Reshaping a nanobody against a bacterial RES domain protein

The target is a bacterial RES domain protein, or possibly one domain of it. Its site combines helix, strand and loop, with hydrophobic side chains lying beside a pair of lysines. The binder is a 118-residue nanobody with three variable loops, CDR1 to CDR3. All structures and binding effects here are computed estimates that only experiments could confirm.

Target sequence: MLDPDNVPAVGPNERLSRFILTKRHVNQETKLPKADAFVPHPYDELSVTRDLDASEQEVWQAGHDVAQQRSKPLMGRCDVIAASYVGQKLKTVPDPVDGNPNHVNVALWPSDKPQQRLIALEIAAVATFVPTPTADLS

Starting nanobody: EVQLQESGGGLVQAGGSLRLSCAASGSLDNVLFLGWYRQAPGKQREVVAVINTDGRTLYVDSVKGRFTISRDNAKNTVYLQMNSLKPEDTAVYYCNVEFEGDDGREEWGKGTLVTVSS

Folding the sequences together gives this model.
Amino acid sequence: MLDPDNVPAVGPNERLSRFILTKRHVNQETKLPKADAFVPHPYDELSVTRDLDASEQEVWQAGHDVAQQRSKPLMGRCDVIAASYVGQKLKTVPDPVDGNPNHVNVALWPSDKPQQRLIALEIAAVATFVPTPTADLS
Amino acid sequence: EVQLQESGGGLVQAGGSLRLSCAASGSLDNVLFLGWYRQAPGKQREVVAVINTDGRTLYVDSVKGRFTISRDNAKNTVYLQMNSLKPEDTAVYYCNVEFEGDDGREEWGKGTLVTVSS
Repeated sequence: MLDPDNVPAVGPNERLSRFILTKRHVNQETKLPKADAFVPHPYDELSVTRDLDASEQEVWQAGHDVAQQRSKPLMGRCDVIAASYVGQKLKTVPDPVDGNPNHVNVALWPSDKPQQRLIALEIAAVATFVPTPTADLS
Repeated sequence: EVQLQESGGGLVQAGGSLRLSCAASGSLDNVLFLGWYRQAPGKQREVVAVINTDGRTLYVDSVKGRFTISRDNAKNTVYLQMNSLKPEDTAVYYCNVEFEGDDGREEWGKGTLVTVSS
């Protein structure tokens, strides 16, 4: 995990993980992400986690922490490279928070809700869903 | 290739106003984002305000309602109007340009100091 007092700008090829807390954000049969996972409701901000200086275990732990804070299950994550957000004229802003120095805010969304949904659809089309690993069931 | 020069910094009393300017030498035709960042002593550089090519703007919460980013395309200049200044706004302010392309190319100015006295 990054040092919260020294976080670099988000690189264009960085993987940004959107944690999925409801099954409705991913098609359960095809495992394809839905636009709903990327809508910046209600504050016109979208929270993601960057993997710079983070292990896979640390990224998943950040997901579990978010799920616990929301009292929701962690279904998985949707991974998108930062350049995909920038291609929609959105800005990937480092935004470290307590317990997650790797937090990033995807900002500069249009205020028009239908336009937000069209952007979210484009992002979903290039996202990869990764289900939460099955821990220690062996 | 593109060079950025900030101006308009200085010493101002709390409650006062300043207008920062950032003049670009070179073409801004392929710009995605123009922005102002600041770095206070002992702190990391933080975003203050950003404007994209569609004119959409982003402000850090602490400056919303007090600061306004704008651009003048004819002059190749971006501005930051800073009103109701507080001692907490004391920092070196940097202009930044981020360009279109897969490499995330950007340019930074050298910075201008803003000091807000109580």

Numbering runs sequentially along each chain, without an antibody scheme. At the start, the nanobody's Phe33 rests against target Lys89, Leu90, Lys91 and Leu108, while its Asp54 and Glu98 form salt bridges with Lys89 and Lys91, respectively. Each mutant is made from, and compared with, the best design so far.

Val50→Asn, in CDR2, gives a far poorer predicted binder. Valine lies against target Lys91, whereas the mutant cannot be placed reliably on the target. A polar amide probably suits the lysine's hydrocarbon stem less well. Valine stays.

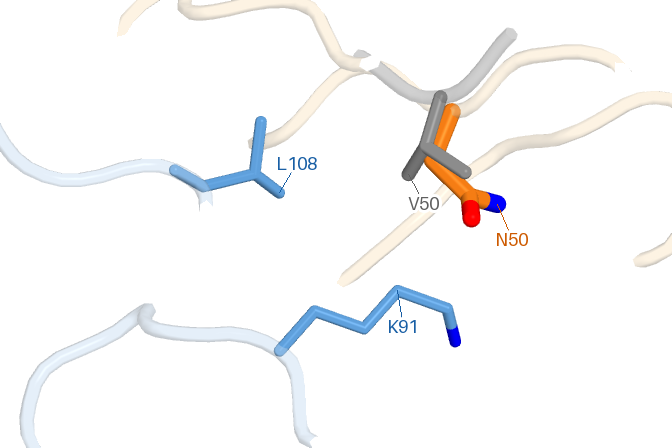
Val50→Asn near target Lys91 and Leu108, with the old side chain gray, the new one orange and target residues blue. Only one of the repeated predictions is pictured each time, with dashes for its possible hydrogen bonds; some don't hold up in repeat predictions, and the text doesn't count them.

With Asp102→Met/Gly104→Phe, in CDR3, predicted affinity is much higher. Both original residues only graze target Pro12. Met102 makes no lasting contact, but Phe104 settles against Pro12, Ala83 and Val86, a nonpolar patch suited to an aromatic ring. The ring is the likelier contributor, though this mutant cannot separate the two. Both substitutions are carried forward.

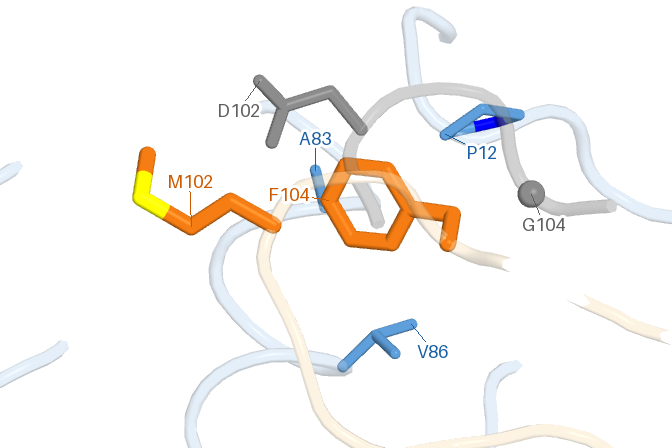
Asp102→Met/Gly104→Phe with target Pro12, Ala83 and Val86.

Arg56→Asn, in CDR2, scores above the best design so far. Arginine hydrogen-bonds to the backbone of target Trp109 and touches Pro110. Asparagine gives up that bond but fits against Leu108, Trp109 and Pro110, suggesting that a compact side chain sits more snugly on this loop. Binder Phe104 also reaches target Val10, and Asp54 nestles against Lys89. Asn56 is kept.

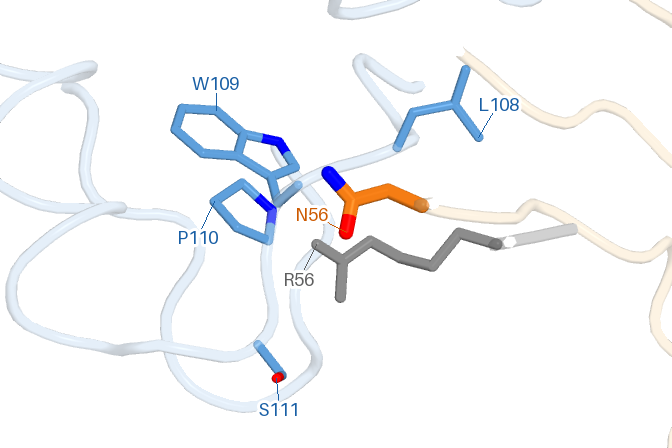
Arg56→Asn beside target Leu108, Trp109, Pro110 and Ser111.

Leu58→Met, also in CDR2, makes a better predicted binder. Methionine retains leucine's contacts with target Ala107 and Leu108 and adds Val93, plausibly because its flexible, unbranched chain reaches farther. Binder Val47 now meets Val93 too, and Val50 and Asn52 meet Leu108. Met58 joins the design.

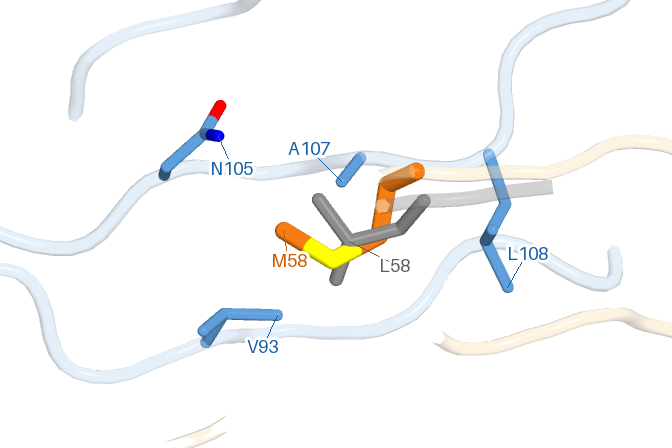
Leu58→Met among target Val93, Asn105, Ala107 and Leu108.

Phe104→Tyr scores below the best design so far. By now the phenylalanine touches target Val10, Gly11, Pro12, Ala82, Ala83 and Val86. Tyrosine hydrogen-bonds to the Val10 backbone but stays packed only against Pro12. Accommodating the hydroxyl seems to draw the ring off the helix, so phenylalanine remains.

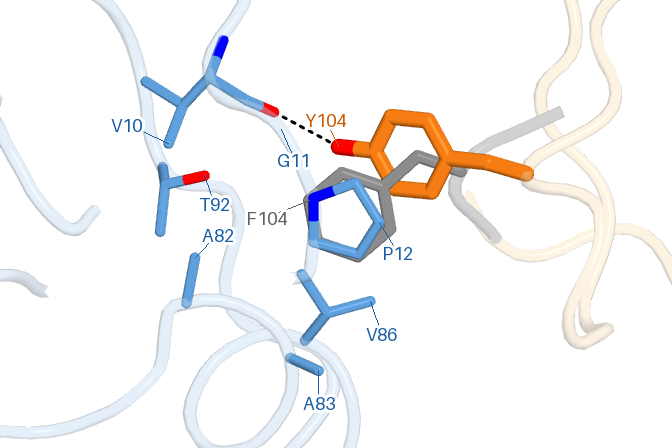
Phe104→Tyr with target Val10, Gly11, Pro12, Ala82, Ala83, Val86 and Thr92.

For Met58→Trp/Gly101→Arg, predicted affinity is much lower. Tryptophan keeps methionine's partners and adds packing and a hydrogen bond with target Glu45, but binder Val47 loses Val93. In CDR3, Gly101 brushes target Val86, while arginine finds no stable partner. The bulky ring may crowd its neighbors, or the loop may need glycine's flexibility. The contacts do not settle it, and neither substitution is kept.

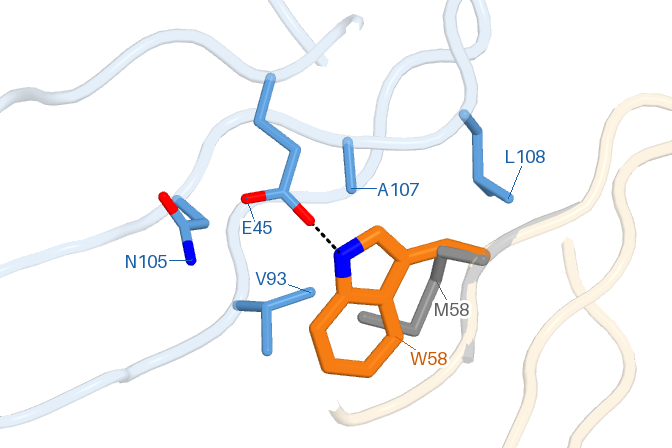
Met58→Trp near target Glu45, Val93, Ala107 and Leu108.

Asp54→Gly/Asn56→Thr is a much poorer predicted binder. Glycine gives up both the salt bridge and the packing with target Lys89, and threonine holds Leu108 but releases Trp109 and Pro110. Farther away, binder Phe33, Gln44 and Val47 lose contacts with target Val86, Val7 and Val93, respectively. Either substitution could be loosening the interface, and both are dropped.

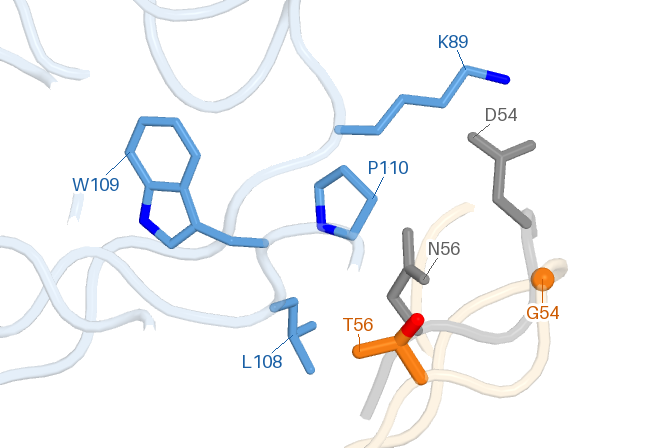
Asp54→Gly/Asn56→Thr with target Lys89, Leu108, Trp109 and Pro110.

Leu32→Asp, in CDR1, has lower predicted affinity. Leucine leans on target Lys89, whereas aspartate only skims Val86 and forms no salt bridge with the lysine. An unpaired charge at the edge of the interface may be the cost. Leucine stays.

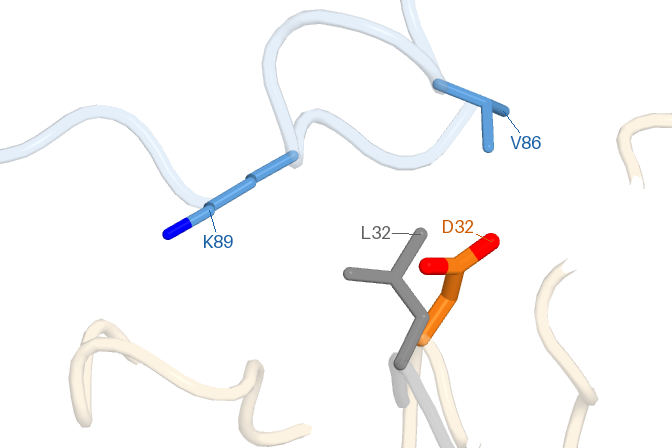
Leu32→Asp near target Val86 and Lys89.

Phe104→Gly, which restores the original residue, scores below the best design so far. Glycine holds none of the ring's partners, and binder Val47 slips from target Val93, although Thr53 gains a hydrogen bond to Lys89. With Met102 still present, this shows that the phenylalanine contributes in its own right, and it is retained.

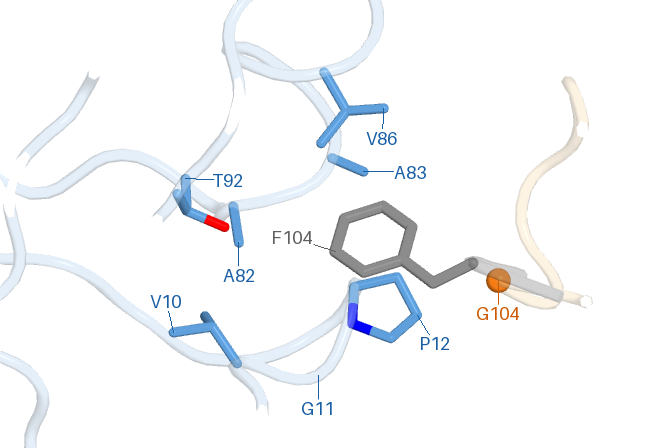
Phe104→Gly with target Val10, Gly11, Pro12, Ala82, Ala83, Val86 and Thr92.

Predicted affinity is lower with Asp54→Ile. Isoleucine still touches target Lys89 but cannot form aspartate's salt bridge. Binder Thr53 picks up a hydrogen bond to that lysine, while Asn52 loses Leu108. The charge pairing appears to offer something that packing cannot replace, so aspartate stays.

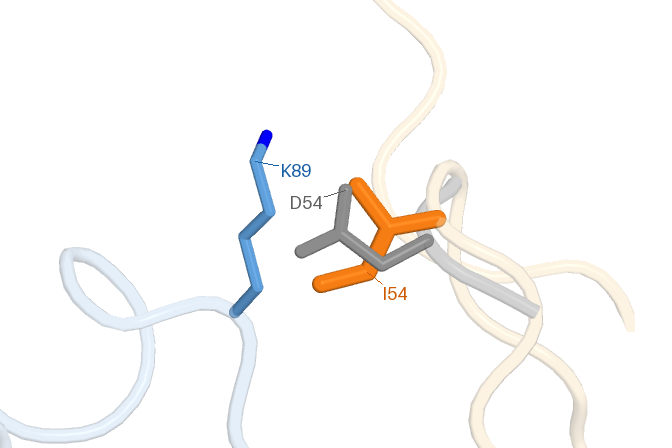
Asp54→Ile beside target Lys89.

Met58→Ile scores far below the best design so far. Isoleucine keeps target Ala107 and Leu108 but misses Val93. Binder Val47 also loses Val93, Phe33 loses Val86 and Gln44 loses its bond to Val7. New hydrogen bonds, from binder Tyr37, Lys43 and Gln44 to target Lys91, Asp5 and Asn6, respectively, do not compensate. Branching close to the backbone may shift how the whole nanobody sits. Methionine is retained.

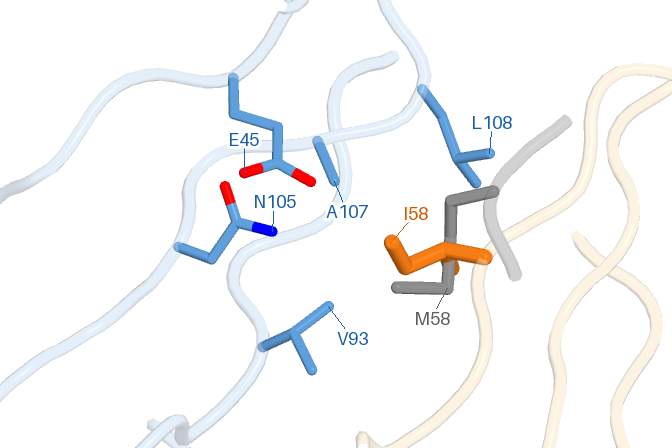
Met58→Ile among target Glu45, Val93, Asn105, Ala107 and Leu108.

Met102→Pro/Phe104→Gly yields a poorer predicted binder. In the best design so far, Met102 rests on target Ala83, while proline only grazes Pro12, and glycine again leaves the ring's patch empty. Since Phe104→Gly alone already lowers predicted affinity, proline's share is unclear. Neither is adopted.

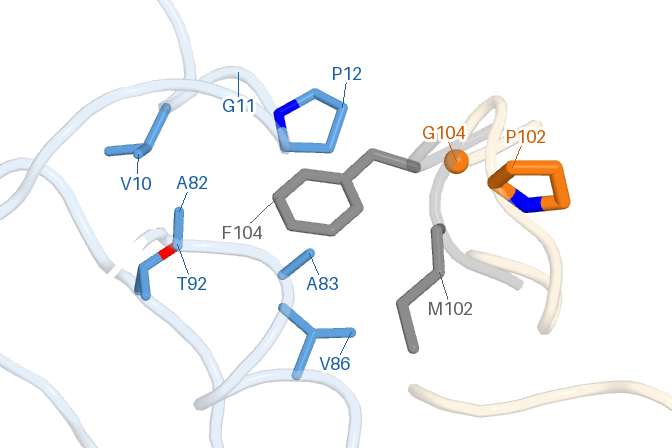
Met102→Pro/Phe104→Gly with target Val10, Pro12, Ala82, Ala83 and Val86.

With Phe33→Asp, in CDR1, predicted affinity is far lower. The ring spans target Val86, Lys89, Leu90, Lys91 and Leu108. Aspartate keeps only the last two, adding a salt bridge with Lys91, and binder Asn52 and Asp54 lose their packing against Leu108 and Lys89. A charge pair seems a poor trade for broad nonpolar coverage at the center of the site. Phenylalanine stays.

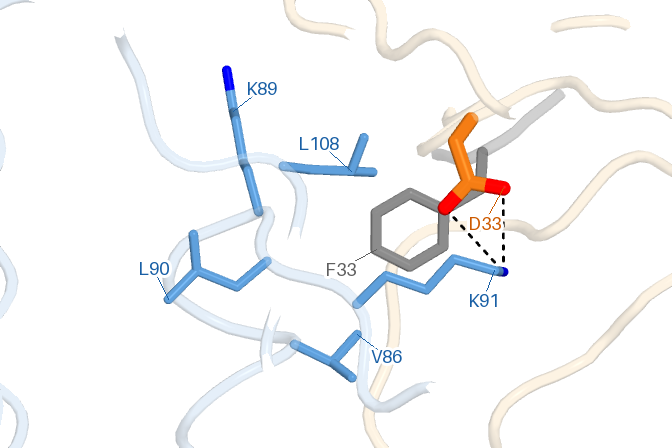
Phe33→Asp with target Val86, Lys89, Leu90, Lys91 and Leu108.

Leu32→Gln leaves predicted affinity about the same. Like aspartate, glutamine leaves target Lys89 and just brushes Val86. Binder Gln44 gains a hydrogen bond to the target's Asp5 backbone, while Met58 loses Val93 and Leu108, with no clear net effect. This suggests that aspartate's penalty owes more to its charge than to the missing leucine contact. The design keeps leucine.

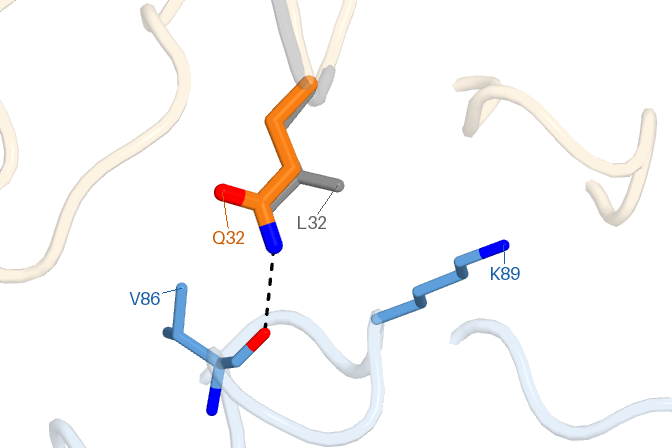
Leu32→Gln near target Val86 and Lys89.

Asn52→Trp, in CDR2, is a far poorer predicted binder. Asparagine hydrogen-bonds to the backbone of target Lys89 and touches Leu108, whereas no dependable binding position emerges for the mutant. The large ring probably cannot fit where the small amide does. Asparagine stays.

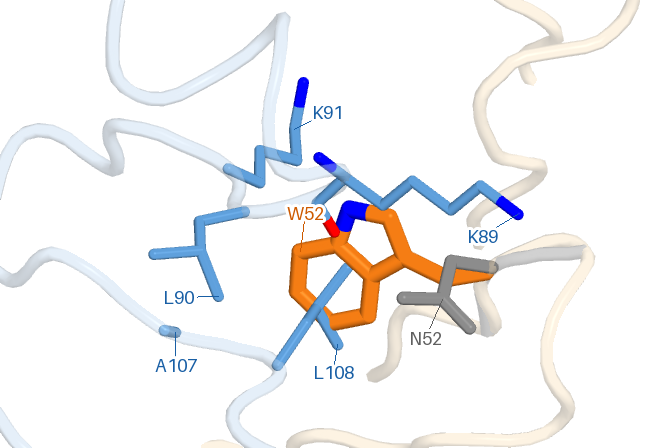
Asn52→Trp laid onto the earlier design's pose, with target Lys89, Leu90, Lys91, Ala107 and Leu108.

The best design overall carries Arg56→Asn/Leu58→Met/Asp102→Met/Gly104→Phe. It is a far better predicted binder than the starting nanobody, and its interface is modelled with confidence.

Final nanobody: EVQLQESGGGLVQAGGSLRLSCAASGSLDNVLFLGWYRQAPGKQREVVAVINTDGNTMYVDSVKGRFTISRDNAKNTVYLQMNSLKPEDTAVYYCNVEFEGMDFREEWGKGTLVTVSS

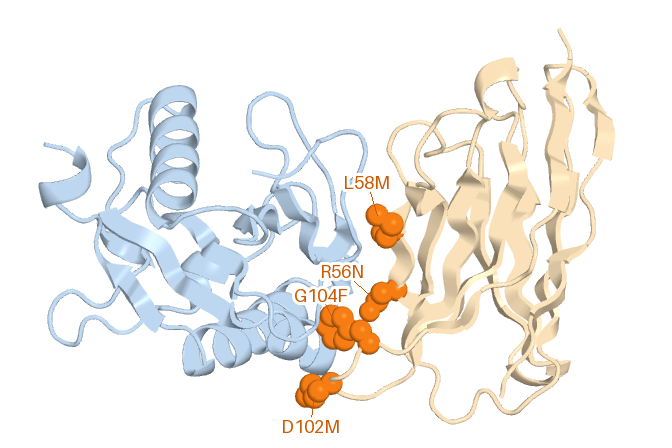
The final complex, with the target pale blue, the binder pale orange and the side chains that differ from the start as orange spheres.

For this target, the predictions favor nonpolar coverage at three binder positions: phenylalanine at 33 across the target's Val86 to Lys91 stretch and Leu108, phenylalanine at 104 between the Val10 loop and the Ala83 helix, and flexible methionine at 58 reaching Val93. Around these, they favor valine at 50, compact asparagines at 52 and 56, and aspartate at 54 paired with target Lys89. Binder Glu98 and Lys64 also form salt bridges, with target Lys91 and Glu45, though neither was varied. Position 32 accepts leucine or neutral glutamine.

The predictions disfavor aspartate at 32 or 33, a polar amide at 50, a bulky ring at 52, isoleucine at 54 or 58, and adding a hydroxyl or removing the ring at 104. Above all, they argue against giving up a well-seated hydrophobic side chain for a new hydrogen bond or salt bridge.